# A minibinder against a Pseudomonas PA2169 family protein

The starting design is a 74-residue minibinder that lays its first two helices against a PA2169 family four-helix-bundle protein from Pseudomonas. All structures and binding effects described here are computed predictions, not measurements.

Target: MIDRHETAKVLNGLVQTCKDGEEGFRTCAKAVLSPPLQELFEARAEECAASAEKLQSLVMELGDTPEDDTSIGGDMHRHWIDFKALVTGQNEKAILDECERGEDAAMEDYQKALDQPLPPAIREIVQVQYAGVIRNHGQIRALRESGRI

Starting design: MSPRGRRLERFLRREARRIVRRYREELAGASDEEIEKFVKIGVEAMMRKLERRGLASYFTPEELREIFFEILAE

The predicted pose of the binder on its target:
């Protein structure tokens, strides 16, 4: 089992993942024209924000400073989404492709975190958040595929 | 380069590899112009992050561009 400081480092990585997800979904919401998709993406952004807040509170309980920023990759992804929206004329499927790419990254980050020997109570919280990411990924994939036929 | 500079370079290369992996299929079919846009966006994102952290003196945009192209060639 890893110590408190190493645990906080793992959780701060996930805070960054959640911040990337929050801002990524807000960017996707602005890029699409469909009101139901805008609402879905904003709801997902709110879920990401809530997940980040929970992880930040755990970092503070462990005695470390919580992360509060997005990653370089997330920042780049949002600019890439803007570029794709511009060059495709806000093509819904192109934006959904980018949302799925973001969710793939989040799933990878959570899986890596769960590969660490986390304290059991913390592992449980991370597992619940991971299940939410898997569910959201499946929804995005389903929307992308139904629109591509 | 200082120990902090070397540590920062390792971090930036790790981030670039993660990014390139995420876009690998799209980049494999991409034109030279699309690849240049991808790299430009990546360099700008790295520079903005470094500037916010007070670390911009460690790397020029040209050096970051070289890192991206080295990783794309892997």
């Amino acid at each position: 089992m890893i110590d408190r400081h190493e645990t906080a480092k793992v959780l701060n990585g996930l805070v960054q993942t959640c911040k990337d997800g929050e801002e990524g979904f807000r960017t996707c919401a602005k890029a699409v024209l469909s009101p139901p998709l805008q609402e879905l993406f904003e709801a997902r952004a709110e879920e990401c924000a809530a997940s980040a807040e929970k992880l930040q509170s755990l970092v503070m309980e462990l005695g470390d400073t919580p992360e509060d920023d997005t990653s370089i990759g997330g920042d780049m992804h949002r600019h890439w989404i803007d570029f794709k929206a511009l060059v495709t004329g806000q093509n819904e499927k192109a934006i959904l492709d980018e949302c799925e790419r973001g969710e793939d990254a989040a799933m990878e980050d959570y899986q890596k975190a769960l590969d660490q020997p986390l304290p059991p109570a913390i592992r449980e919280i991370v597992q619940v958040q991971y299940a939410g990411v898997i569910r959201n990924h499946g929804q995005i994939r389903a929307l992308r595929e139904s629109g591509r036929i | 380069m200082s120990p902090r500079g070397r540590r920062l370079e390792r971090f930036l290369r790790r981030e670039a590899r993660r990014i390139v992996r995420r876009y690998r299929e799209e980049l494999a079919g991409a034109s030279d112009e699309e690849i240049e846009k991808f790299v430009k966006i990546g360099v700008e994102a790295m520079m903005r992050k470094l500037e916010r952290r007070g670390l911009a003196s460690y790397f020029t945009p040209e050096e970051l561009r070289e890192i991206f192209f080295e990783i794309l060639a892997e």

Binder residues I19, Y23, F38, I41, A45 and M46 cover a largely nonpolar helical patch formed by target I72, G73, M76 and W80. Around it, binder K49, R52 and R53 form salt bridges with the target's loop residue D69, and binder E26 pairs with target K84 and R101. Below, residues belong to the binder unless marked as the target's.

1. Y23F removes the hydroxyl from a helix 1 tyrosine resting on target W80 and R101. There is reason to expect that this weakens binding. F23 keeps both contacts and adds target H77, so packing does not explain the loss; the hydroxyl may suit these partly polar surroundings.

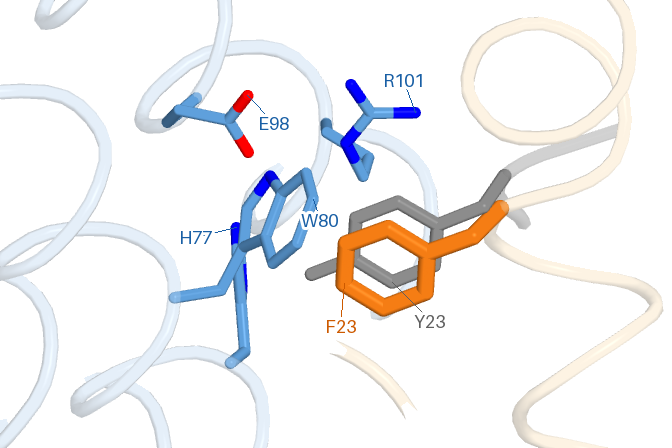
Y23F, with the old side chain gray, the new one orange, and target H77, W80, E98 and R101 blue. Throughout, dashed lines are the polar contacts of just the one model drawn; some don't hold up in repeat predictions, and the text doesn't count them.

2. F38W enlarges a helix 2 ring that lies against target M76 and W80. The interface is predicted to bind better, and the mutation is kept. W38 has the same partners and probably covers them more fully, while I19 gains contact with target I72 and I41 with target F83.

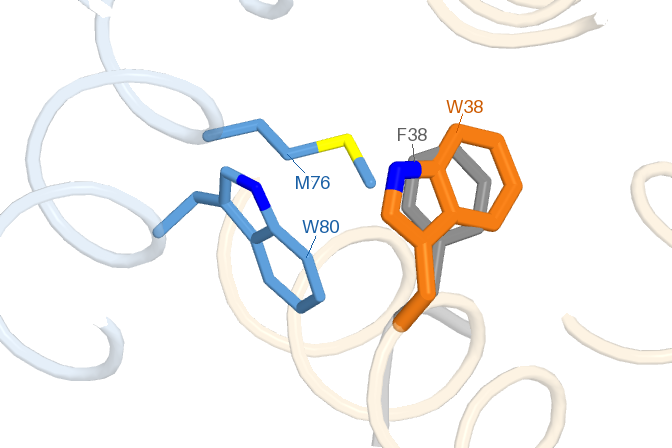
F38W beside target M76 and W80.

3. K37E reverses the charge of a helix 2 residue touching target F83. The variant is predicted to bind about as well as the best design so far and is not kept. E37 still touches that ring, suggesting that charge matters little here.

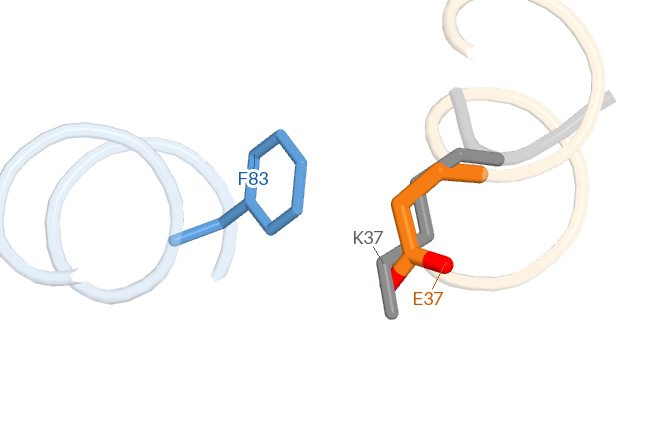
K37E beside target F83.

4. R22L replaces a helix 1 arginine that contacts target A105 and now forms salt bridges with target E108 and D109. The predicted effect is neutral, so R22 stays. L22 retains a backbone hydrogen bond with target R101 and lies against target R101 and A105, perhaps offsetting the lost bridges.

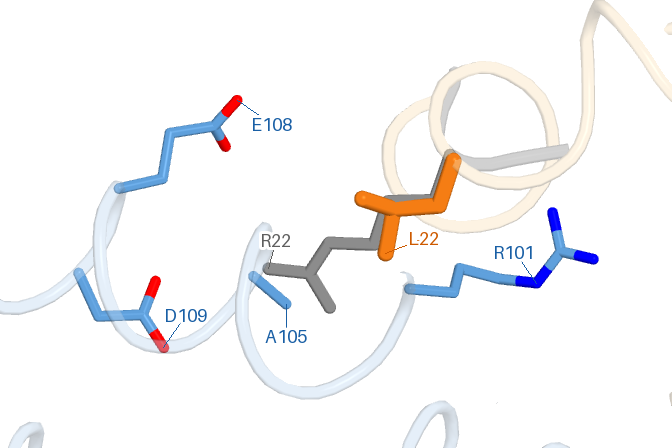
R22L with target R101, A105, E108 and D109.

5. F68W alters a helix 3 residue with no consistent target contact. Binding is expected to strengthen, and this becomes the best design so far. W68 reaches target M76, so the larger ring probably helps bury that methionine.

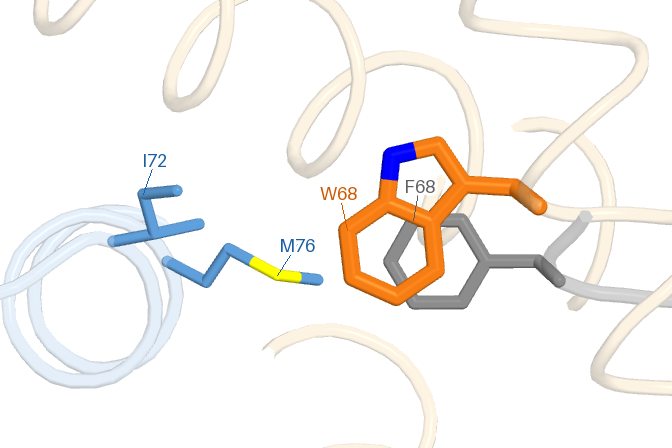
F68W near target I72 and M76.

6. W68K puts lysine in place of the tryptophan touching target M76. The modelled interface is far worse, and W68 stays. No reliable binding pose emerges, plausibly because a charge replaces a broad ring beside a nonpolar patch.

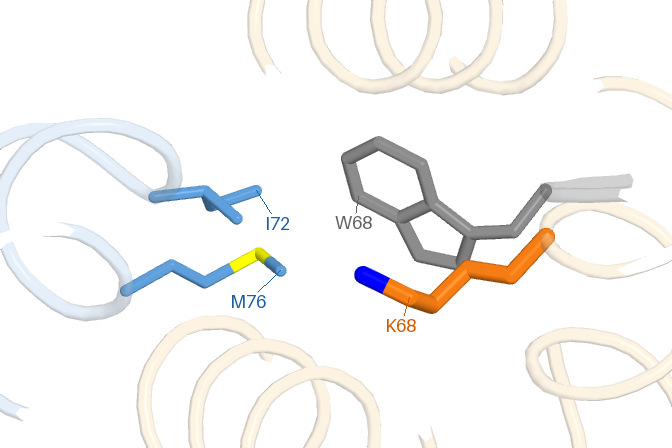
W68K near target I72 and M76.

7. R18K shortens a helix 1 residue that has no lasting target contact in the best design so far. The variant is predicted to bind about as well and is set aside. K18 finds no partner either, which likely explains the indifference.

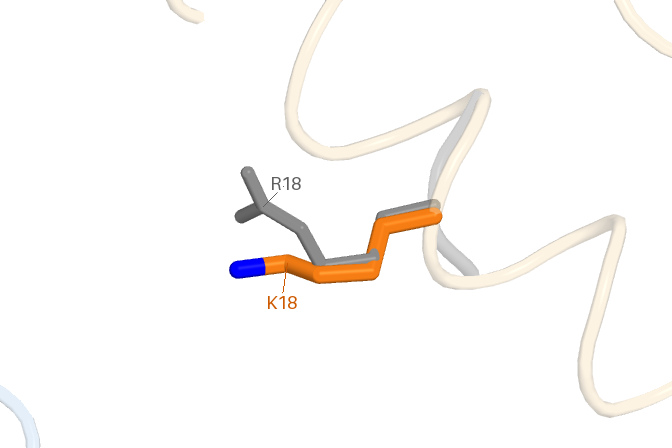
R18K, with no target residue close enough to draw.

8. R22L and K37E together replace the arginine bridging to target E108 and D109 and the lysine on target F83. The computed effect is neutral, and neither is kept. L22 holds only the backbone hydrogen bond, while E37 touches target W80 and F83. R18 takes over both salt bridges, which may compensate.

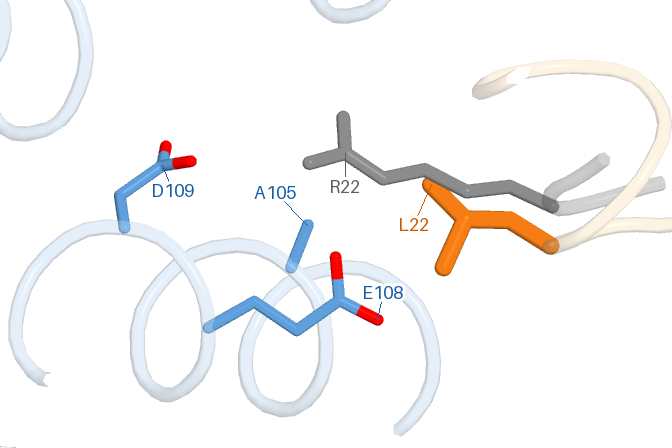
R22L with target A105, E108 and D109.

9. R18K and K37E change an arginine without a steady partner and the lysine on target F83. There is reason to expect neither stronger nor weaker binding, and the pair is dropped. K18 stays free and E37 keeps the contact, consistent with two tolerant positions.

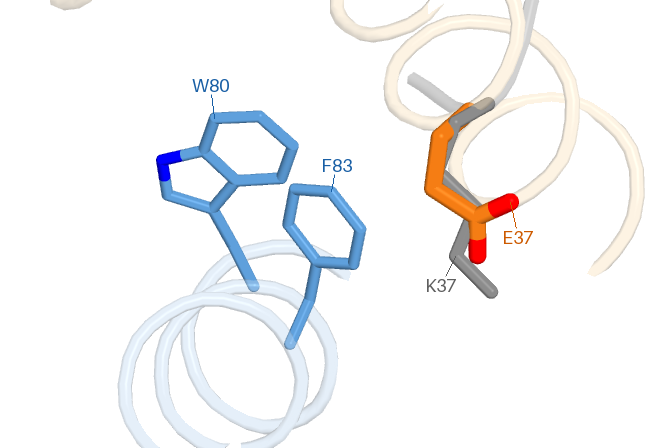
K37E near target W80 and F83.

10. E15R and R52M replace a helix 1 glutamate touching target I72 and a helix 2 arginine bridging to target D68 and D69. The interface is predicted to bind far worse, and both are discarded. R15 has no steady contact, and M52 only grazes target D69. Either the lost packing or the lost bridges could be responsible.

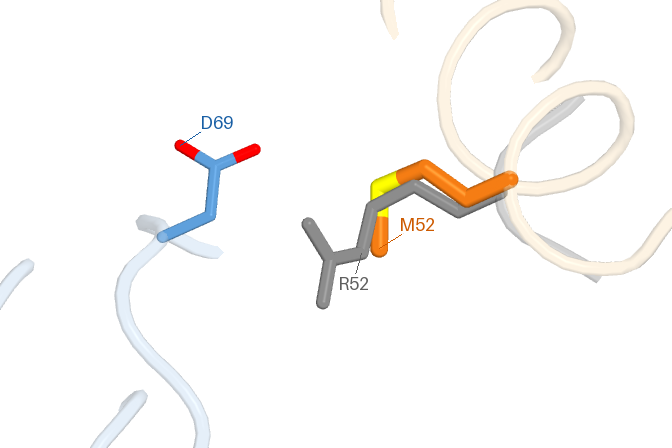
R52M near target D69, with the old binder laid onto the new pose.

11. A45M lengthens a helix 2 alanine that just brushes target I72, D75 and M76. The variant is predicted to bind far worse, so A45 stays. M45 contacts target D75, M76 and H79, but probably crowds a spot where the helices approach closely.

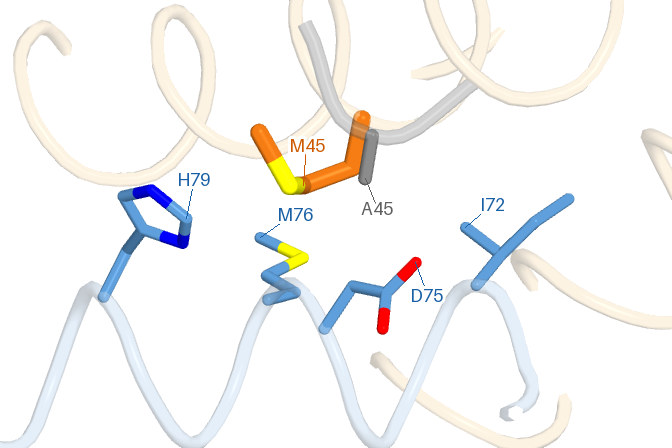
A45M among target I72, D75, M76 and H79.

12. K37E alone again replaces the lysine on target F83, now with W68 present. The prediction is no appreciable effect, and K37 stays. E37 keeps the contact and E26 gains a hydrogen bond to target W80, apparently without net benefit.

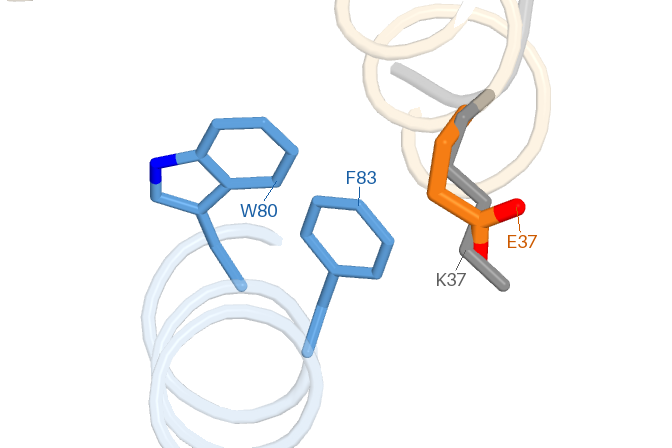
K37E beside target W80 and F83.

13. S57G removes a loop side chain that makes no regular target contact. Binding is expected to stay about the same, and S57 is retained. G57 makes none either, so the position probably contributes little to the interface.

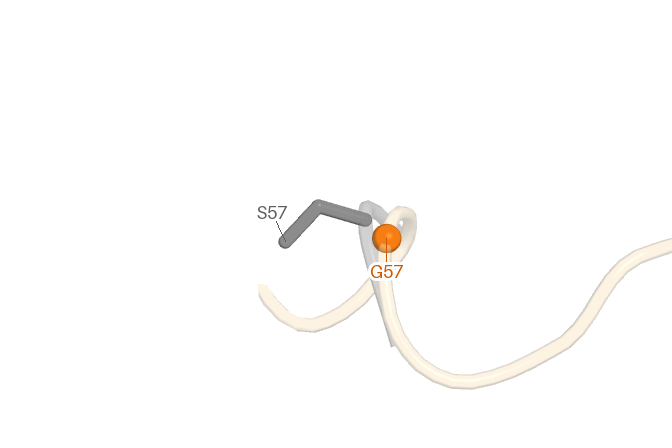
S57G, with no target residue near enough to show.

14. G42V adds a branched side chain where helix 2 lightly touches target M76. The interface is computed to be far worse, and G42 stays. The variant has no dependable bound pose; valine likely takes up space that the target's methionine needs.

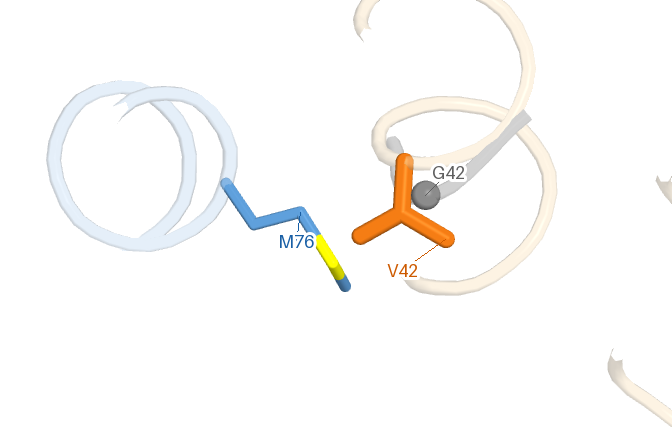
G42V near target M76, with the variant laid onto the earlier design's pose.

15. R22L and K49F replace the arginine bridging to target E108 and D109 and a helix 2 lysine that pairs with target D69, hydrogen-bonds to the target T70 backbone and touches target I72. The variant is predicted to bind better, and both mutations carry forward. F49 rests on target I72 and L22 on target A105, while R18 and R53 pick up bridges to target D109 and D69, respectively. The earlier neutrality of R22L points to aromatic packing by F49, though K49F is not tested alone.

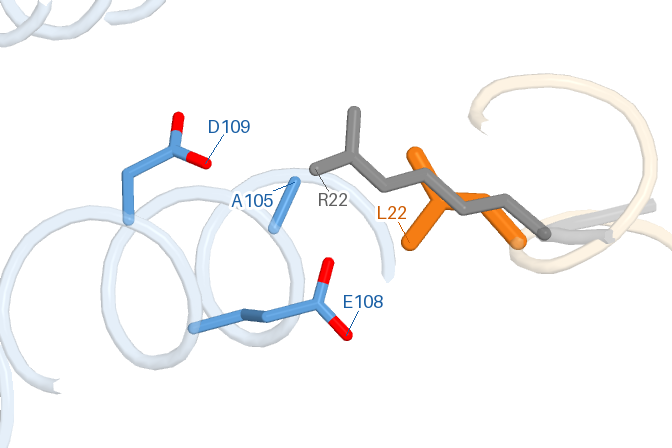
R22L beside target A105, E108 and D109.

16. K37Y substitutes an aromatic ring for the lysine on target F83. The predicted effect is neutral, and K37 remains. Y37 touches both target W80 and F83, but extra contact here seems to add little.

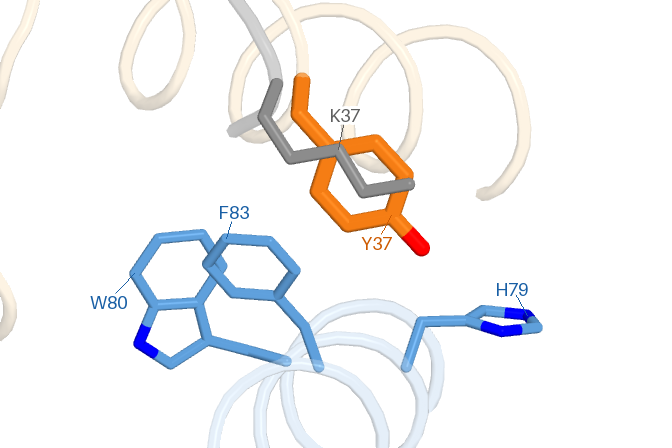
K37Y with target H79, W80 and F83.

17. R48K shortens a helix 2 arginine that forms a salt bridge with target D75 and a hydrogen bond with target H79. There is reason to expect weaker binding, so R48 stays. K48 loses both and merely brushes target D75, suggesting that arginine's reach and multiple hydrogen-bond donors matter beyond its charge.

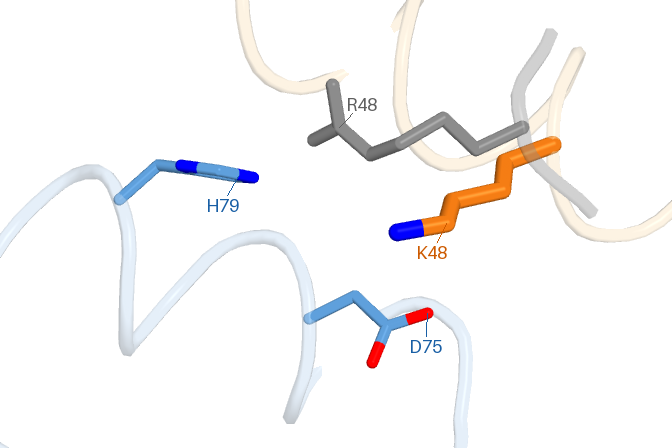
R48K with target D75 and H79.

18. A45R puts a long, charged side chain where alanine now sits against target D75 and M76. The interface is predicted to bind far worse, and the mutation is dropped. No convincing pose is found. As with methionine, bulk is the likely problem, despite the nearby acid.

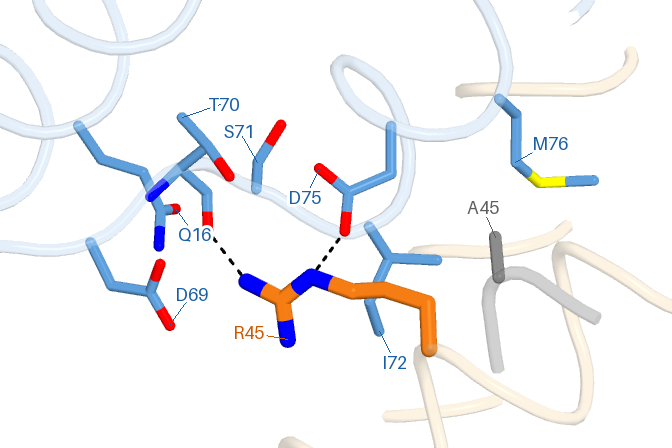
A45R amid target residues including D69, I72, D75 and M76.

19. G42E introduces an acid at the glycine grazing target M76. The variant is expected to bind far worse and is discarded. Like G42V, it has no reliable pose, which suggests too little room for either side chain.

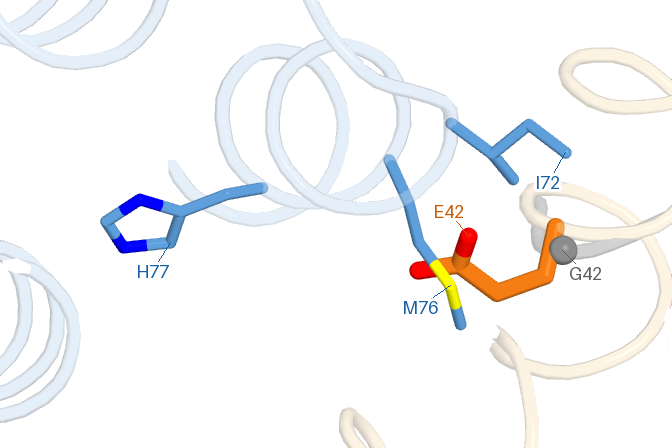
G42E near target I72, M76 and H77, with the variant laid onto the earlier design's pose.

The best design overall is variant 15, carrying R22L, F38W, K49F and F68W. It is predicted to bind far better than the starting design, and its interface is modelled with confidence.

Final design: MSPRGRRLERFLRREARRIVRLYREELAGASDEEIEKWVKIGVEAMMRFLERRGLASYFTPEELREIWFEILAE

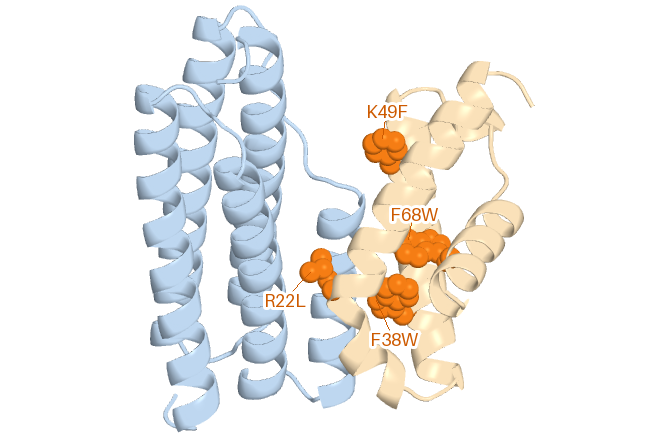
The final complex, with the target pale blue, the binder pale orange and the changed side chains as orange spheres.

For this target, the predictions favor surrounding target M76 with large nonpolar groups while leaving it room: tryptophan at binder positions 38 and 68, with glycine at 42 and alanine at 45. I19, I41 and M46 also cover the nonpolar patch, though none is varied. Phenylalanine at 49, against target I72, is favored in combination with leucine at 22.

Around that core, the predictions prefer tyrosine at 23, against target W80 and R101, and arginine at 48, spanning target D75 and H79. Positions 18, 37 and 57 tolerate the substitutions tried. The changes to avoid most are added bulk at 42 or 45, lysine at 68, and E15R combined with R52M.